Substitutions in a nanobody against a pyridoxamine 5'-phosphate oxidase domain protein

The target was a pyridoxamine 5'-phosphate oxidase N-terminal domain-containing protein.

Target sequence: MDKITDDVKKVLEKIQWGSVATASKDGVPNVSPKGSFRIVDEQTIRFADIFSEHTRKNLMENPRVAIDIVDAETASGYQLKGTATLADSGPEFEAAKEELAGMGFPSPKNLVTVTVTEVYSMKPEGG

Starting nanobody, numbered sequentially rather than by an antibody scheme: DVQLVESGGGLVQAGGSLRLSCAASGFTFSARDMYWGRQAPGKGREWVSGIYIGVGYLAYASSVKGRFTISRDNAKNTLYLQMNNLKPEDTALYYCAKRRYPFPKLENLLENLYWGQGTQVTVSS

The predicted pose of the binder on its target:
């Protein structure tokens, strides 16, 4: 199982928005921007789903997720793949809701917790 | 070397208007969320407004919603705050800001912002 390394954390510290890909059980893809990523541990990353209808709909029937974080200045970054669980209550959800409210956002639909299994480097040099 | 330089403050009568500007340099302005904050006499800094570019969302504190308008001009690397129907309670040092960290340390937004020097707005009754 791949781990979220310090290099991944450094990219997350530089970007404002990453892309989250999900799919229906029939494989119909969706991608949407998310800006509230939080690394929980070496294999766990969280984000809040505020505005996207299709992210929640897809994750309810297909827990697979991919996250793309790319530093546009260096044209490099990472893709993280894993499986998601959804929460709409509990202390972590309420904490996220309060944090987002302090930034002027409405309540999230879900707090999405991703167990990461694969981490791919995306670097521009001769690979 | 990030720089944020605010201007456009001044003394204005209640009910009046001011437009604040923030000249930005040292980073890719068009790729960043941007914010306005303020600090009234004897109070801590508070968030006033933000532009969230990833989702195309403009946000305002409840105390200024409907009176203030945030905007940006990416060609000029400039953030604006149009302040209408000003009240004495709006008297404060106004700052523009950007995040120091996009993610993982969101537990205190105000402490995670890089702030400009500020421009004084004084609203007389």
């Amino acid at each position: 199982m791949d781990k979220i390394t310090d290099d991944v954390k450094k990219v997350l510290e530089k970007i404002q928005w990453g892309s989250v890909a999900t799919a229906s059980k029939d494989g119909v893809p969706n991608v949407s921007p998310k800006g509230s990523f939080r690394i929980v541990d070496e294999q766990t990353i969280r984000f809040a789903d505020i505005f996207s209808e299709h992210t929640r709909k897809n994750l309810m029937e297909n827990p697979r997720v991919a996250i793309d974080i790319v530093d546009a200045e260096t044209a490099s970054g990472y893709q993280l793949k894993g499986t998601a669980t959804l929460a709409d209550s509990g202390p972590e959800f309420e904490a996220a809701k309060e944090e987002l409210a302090g930034m002027g956002f409405p309540s999230p639909k879900n707090l999405v917790t991703v167990t990461v299994t694969e981490v791919y480097s995306m670097k521009p040099e001769g690979g | 070397d990030v720089q944020l330089v605010e201007s456009g403050g001044g003394l204005v009568q209640a009910g009046g208007s001011l437009r604040l500007s923030c000249a930005a340099s040292g980073f890719t302005f068009s790729a960043r969320d941007m914010y306005w904050g303020r600090q009234a006499p004897g109070k801590g800094r508070e968030w006033v407004s933000g532009i969230y570019i990833g989702v195309g969302y403009l946000a305002y504190a409840s105390s200024v919603k409907g009176r203030f308008t945030i905007s940006r001009d990416n060609a000029k690397n400039t953030l604006y705050l149009q302040m209408n129907n000003l009240k004495p309670e709006d008297t404060a040092l106004y700052y523009c800001a950007k995040r120091r960290y996009p993610f993982p340390k969101l537990e205190n937004l105000l402490e995670n912002l890089y702030w400009g020097q500020g421009t004084q707005v004084t609203v007389s009754s």

All structures and effects on binding described here were computed, and none has been tested by experiment.

Introduced into the starting binder's CDR3, p.Leu109Asn was a predicted setback for binding. The leucine had rested against target Met103, whereas the asparagine variant could not be placed reliably on the target. A polar amide was probably a poor partner for the greasy methionine side chain. The starting design remained the incumbent, the best design so far.

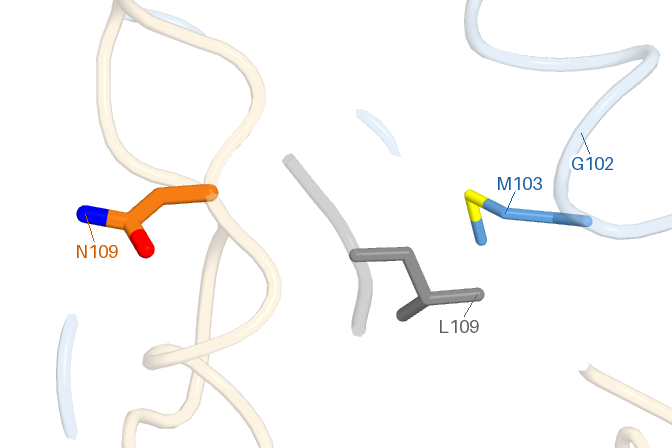
The p.Leu109Asn variant laid onto the earlier pose, with the old side chain in gray, the new one in orange, and target Gly102 and Met103 in blue. Dashes in these pictures mark polar contacts in a single prediction; the description keeps to bonds found in a majority of the models.

A variant carrying p.Tyr52Trp and p.Tyr57Phe in CDR2 was built from the incumbent, and it was modeled as the weaker binder. Binder Tyr52 had lain against target Met103 and Phe105 and hydrogen-bonded to the Met103 backbone. Binder Tyr57 had met target Phe51, Phe105 and Pro106 and hydrogen-bonded to the Gly104 backbone. Both substitutions removed a hydroxyl, but with no dependable pose and both made together, neither could be singled out. The tyrosines stayed.

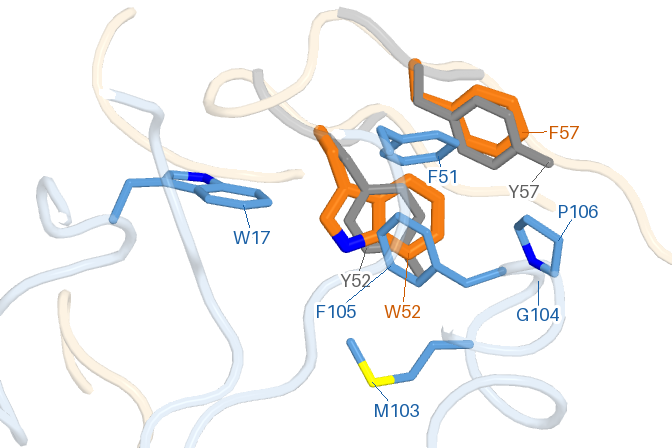
The p.Tyr52Trp and p.Tyr57Phe variant laid onto the earlier pose, near target Trp17, Phe51 and Met103 through Pro106.

For p.Leu109Phe, the model output was improved binding to the target. Like the leucine, the phenylalanine leaned on target Met103, and elsewhere binder Tyr101 gained contact with target Lys14. Aromatic rings pair well with methionine, so a preference for a broad nonpolar surface would explain both this result and the asparagine's. This variant became the incumbent.

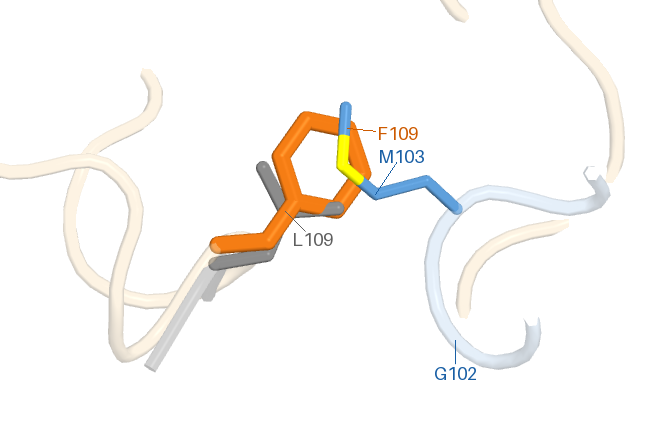
The p.Leu109Phe substitution beside target Gly102 and Met103.

Modeling suggested that, upon p.Phe103Ala in CDR3, the binder gained affinity. The phenylalanine had sat against target Gly35 and Ser36 in the starting design, but in the incumbent it only grazed target Glu13, as did the alanine. The contacts therefore did not explain the gain, though the ring may have been bulk that the loop struggled to accommodate. The alanine was carried forward.

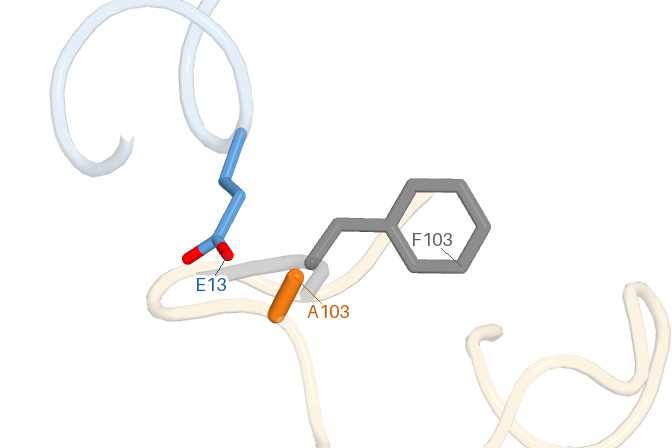
The p.Phe103Ala substitution beside target Glu13.

Together, p.Ala31Asn in CDR1 and p.Pro102Gly in CDR3 left the binder's predicted hold on the target tighter. Binder Asn31 brushed target Gln16, as the alanine had, and also Glu73. Binder Gly102 lightly touched target Glu13, where the incumbent's proline had no consistent partner. The clearer changes came further along CDR3: Lys105 formed hydrogen bonds to the backbone of target Leu12 and Ile15, and binder Leu106 settled against target Ser36. Trading rigid proline for flexible glycine may have let the loop adjust, but neither substitution was tried alone. Both were kept.

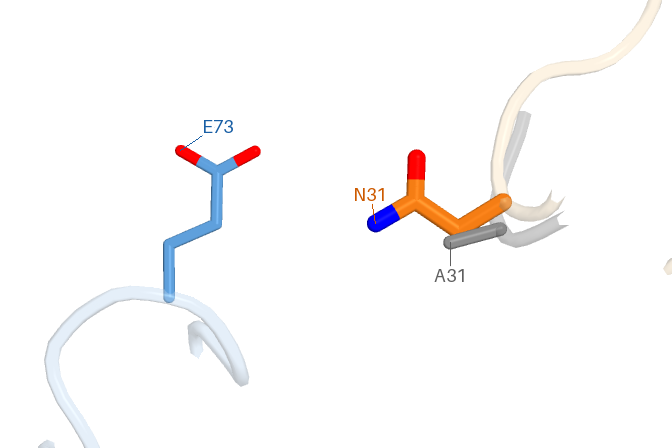
The p.Ala31Asn substitution beside target Glu73.

On the prediction, I'd call p.Gly102Tyr a loser for binding by a wide margin. Where glycine had only skimmed target Glu13, tyrosine pressed against Leu12, Glu13 and Phe37 and hydrogen-bonded to the backbone of Glu13 and Phe37. However, binder Lys105 lost its bonds to target Leu12 and Ile15, binder Arg32 left target Gln16, and binder Glu107 came near the similarly negative target Glu99. The ring seemed to win its contacts at the expense of more useful ones, and glycine stayed.

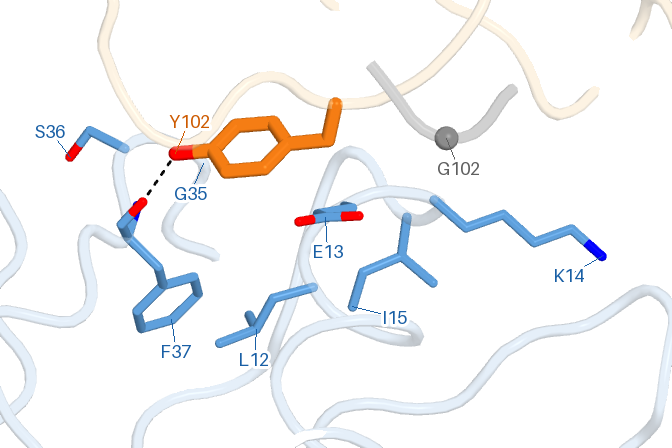
The p.Gly102Tyr substitution with the old binder laid onto the new pose, among target Leu12 through Ile15 and Gly35 through Phe37.

Introduced into the incumbent's CDR3, p.Pro104Asn was a computed improvement for binding. The proline had made no lasting contact, while the asparagine lay against target Arg38. Next door, binder Lys105 gained packing with target Gly35 and Phe37 and a main-chain hydrogen bond with Phe37, although binder Leu106 lost its contact with target Glu99. Removing the proline's constraint plausibly let the neighboring backbone line up with the target's. This variant took over as incumbent.

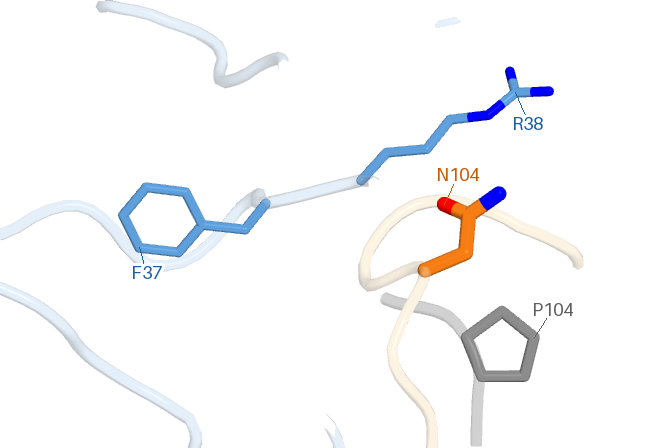
The p.Pro104Asn substitution beside target Phe37 and Arg38.

The p.Asp33Asn variant was built from that design and was predicted to be much the weaker binder. In CDR1, the aspartate had both packed against and hydrogen-bonded to target Gln16 and Trp17. Asparagine managed only hydrogen bonding to Gln16. Binder Tyr52 and Val55 also came off target Trp17, and binder Arg32 lost its bond to the target's Lys14 backbone. New packing at target Glu73 and Lys34 did not compensate. Since the two side chains are nearly the same size, the carboxylate's charge or its ability to accept hydrogen bonds probably mattered. Aspartate was retained.

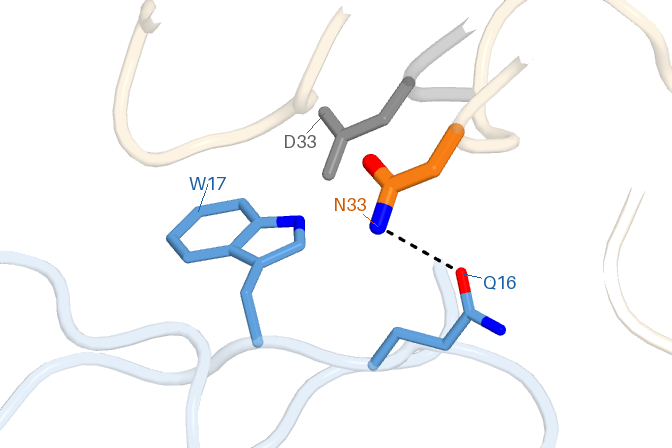
The p.Asp33Asn substitution beside target Gln16 and Trp17.

For p.Tyr35Ala in CDR1, the model output was severely impaired binding. The tyrosine had made only glancing contact with target Gln16, and the alanine made none that persisted, so direct contacts hardly accounted for the drop. Despite some gains elsewhere, binder Thr28, Arg32 and Asn104 lost their respective links to target Glu73, Lys14 and Arg38. The ring may have been supporting the binding loops, and it was kept.

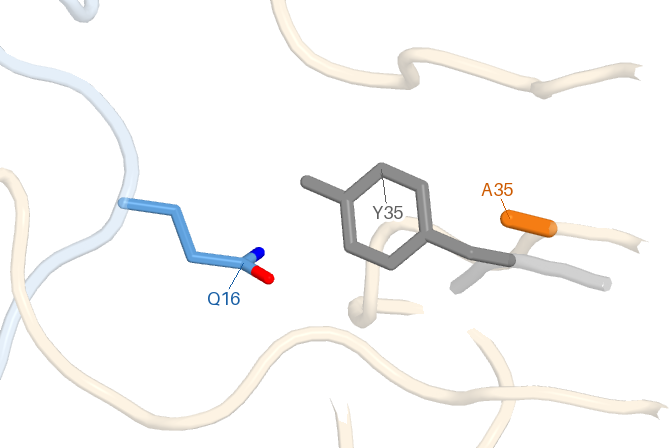
The p.Tyr35Ala substitution beside target Gln16.

Modeling suggested that, upon p.Tyr52Trp alone, the binder lost a great deal of affinity. The incumbent's tyrosine nestled among target Trp17, Met103 and Phe105 while hydrogen-bonding to the Met103 backbone. With tryptophan, no trustworthy pose emerged, echoing the earlier paired variant. The larger ring, lacking a hydroxyl, probably fitted this spot poorly. The incumbent stood.

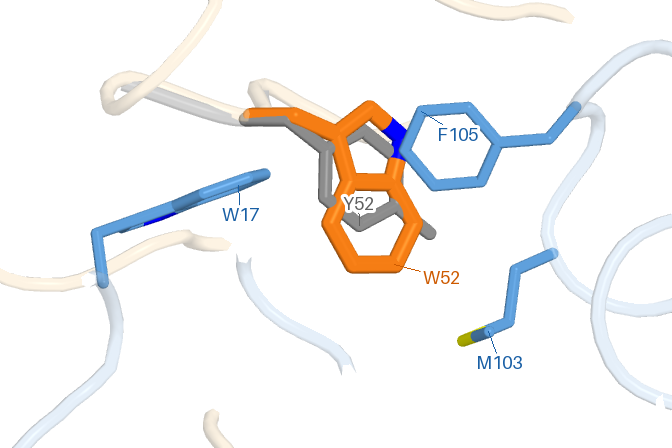
The p.Tyr52Trp substitution with target Trp17, Met103 and Phe105.

In CDR2, p.Val55Phe left the binder's modeled hold far looser than the incumbent's. Valine had touched target Trp17, Pro33 and Phe51. Phenylalanine kept Pro33 and Phe51 and reached the target's Lys34, Gly35 and Phe105, but gave up Trp17. Although other contacts appeared, CDR1 lost the hydrogen bonds from Thr28, Arg32 and Asp33 to target Glu73, Lys14 and Trp17, respectively. The extra bulk may have shifted how the binder sat, and valine stayed.

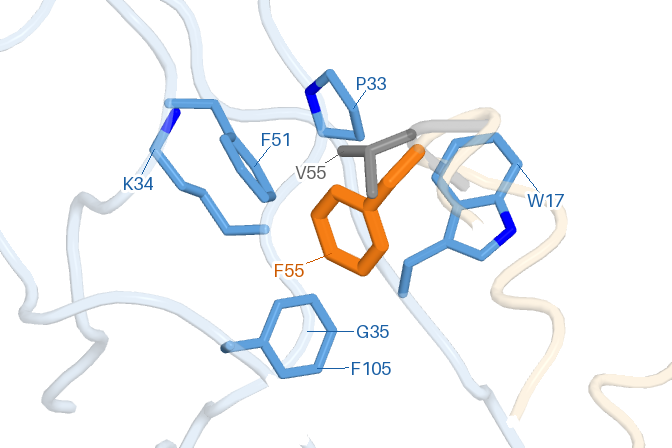
The p.Val55Phe substitution among target Trp17, Pro33 through Gly35, Phe51 and Phe105.

I'd call the CDR3 pairing of p.Leu106Phe and p.Asn108Val a heavy loser for predicted binding. Binder Leu106 had fitted against target Ser36 and the helix residues Ala96 and Leu100, whereas phenylalanine met Ser36, Arg38 and Ala95. Binder Asn108 had just reached target Glu99, and valine found no regular partner. Binder Asn104 also lost target Arg38, and binder Lys105 lost its bonds to target Leu12 and Ile15. The loop appeared to have been displaced, though the blame could not be divided. Neither substitution was kept.

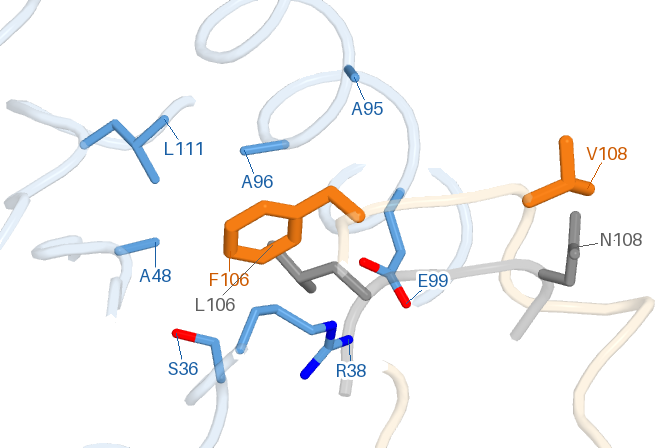
The p.Leu106Phe and p.Asn108Val substitutions with target residues including Ser36, Arg38, Ala95, Ala96 and Glu99.

Introduced into CDR2, p.Gly54Met was a large predicted setback. Glycine had sat at the edge of contact with target Trp17 and Pro33. Methionine packed against Trp17, and binder Leu106 regained target Glu99, but the same CDR1 hydrogen bonds disappeared as with p.Val55Phe. This again suggested that added bulk near target Trp17 unsettled the neighboring loop. Glycine was retained.

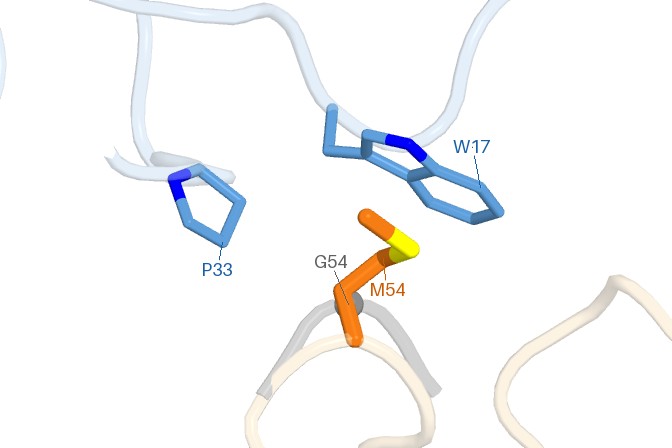
The p.Gly54Met substitution beside target Trp17 and Pro33.

The p.Ala103Leu variant was built from the same incumbent and was computed to be the weaker binder. Alanine had by then come to rest on target Lys9. Leucine instead lodged among target Leu12, Ile15, Gln16, Trp17, Gly35 and Phe37, with main-chain hydrogen bonds to Leu12 and Ile15. Binder Arg32 gained a salt bridge with target Glu73 but lost its bond to Lys14, while target Trp17 lost its hydrogen bond with binder Asp33 and its packing with binder Tyr52. As with phenylalanine here, a large side chain seemed to favor a less useful arrangement. Alanine stayed.

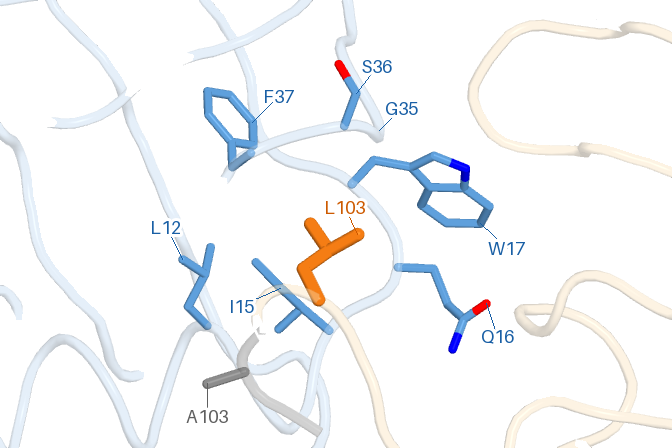
The p.Ala103Leu substitution with the old binder laid onto the new pose, among target Leu12, Ile15 through Trp17 and Gly35 through Phe37.

For p.Arg32Tyr combined with p.Ala103Gly, the model output was impaired binding. Tyrosine preserved the arginine's packing against target Gln16 but not its hydrogen bond to the Lys14 backbone. Glycine gave up the alanine's contact with target Lys9 and scarcely met Glu13. Among other shifts, binder Thr28, Val55 and Asn104 lost their respective links to target Glu73, Pro33 and Arg38. Either substitution could have been responsible, and both were dropped.

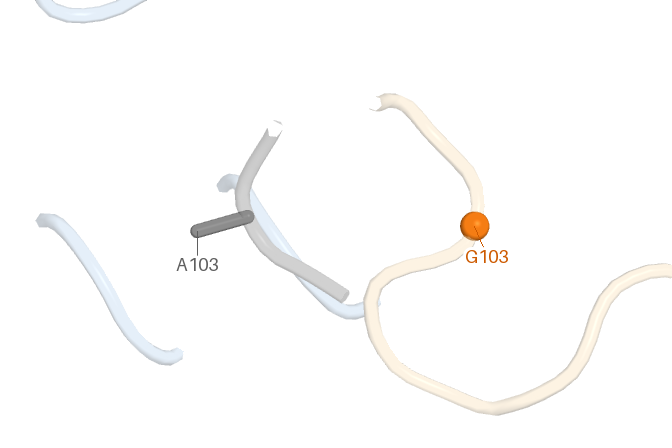
The p.Ala103Gly substitution with the old binder laid onto the new pose and no target residue near enough to draw.

Modeling suggested that, upon p.Asn108Thr, the binder lost affinity sharply. Only a faint contact with target Glu99 vanished at the site itself, too little to explain the result. Further away, binder Tyr57 gained target Pro106, but binder Thr28 and Gly102 lost hydrogen bonds to target Glu73 and Glu13, and binder Val55 left target Pro33. Threonine, like the valine tried here earlier, branches close to the backbone and may not have suited the shape of CDR3. Asparagine was kept.

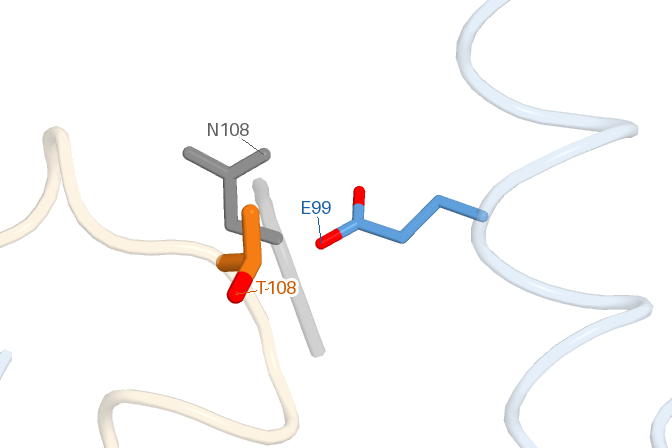
The p.Asn108Thr substitution beside target Glu99.

The best design overall carried p.Ala31Asn, p.Pro102Gly, p.Phe103Ala, p.Pro104Asn and p.Leu109Phe. It was predicted to bind far better than the start, and its interface was modeled with confidence.

Final sequence: DVQLVESGGGLVQAGGSLRLSCAASGFTFSNRDMYWGRQAPGKGREWVSGIYIGVGYLAYASSVKGRFTISRDNAKNTLYLQMNNLKPEDTALYYCAKRRYGANKLENFLENLYWGQGTQVTVSS

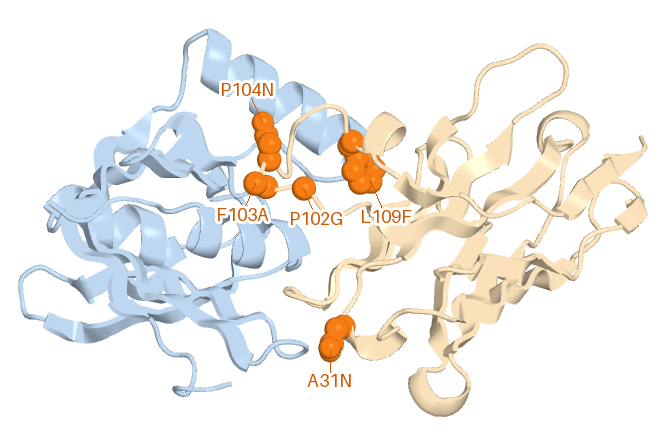
The whole final complex, with the target in pale blue, the binder in pale orange, and side chains that differ from the start as orange spheres.

Around the target's nonpolar patch of Phe51, Met103 and Phe105, the predictions favored aromatic binder residues: phenylalanine at 109 and tyrosine at 52, with Tyr57 alongside, though that position was never varied alone. Both tyrosines combined packing with hydrogen bonding to the target's backbone, and the binder's framework Trp47 also lay against this patch. Around target Gln16 and Trp17, the favored binder had aspartate at 33, glycine at 54 and a compact valine at 55. It also kept its Tyr35 ring and the hydrogen bonds from its Thr28 and Arg32.

In CDR3, the predictions favored a small, proline-free stretch of Gly102, Ala103 and Asn104. In that setting, binder Lys105 bonded to the backbone of target Leu12, Ile15 and Phe37, and binder Leu106 rested on target Ala96 and Leu100. The models argued against bulky residues at binder positions 54, 55, 102 and 103, tryptophan at 52, asparagine at 33 or 109, alanine at 35 and threonine at 108. Larger side chains often gained contacts of their own while established hydrogen bonds broke elsewhere, and the predictions favored keeping those bonds.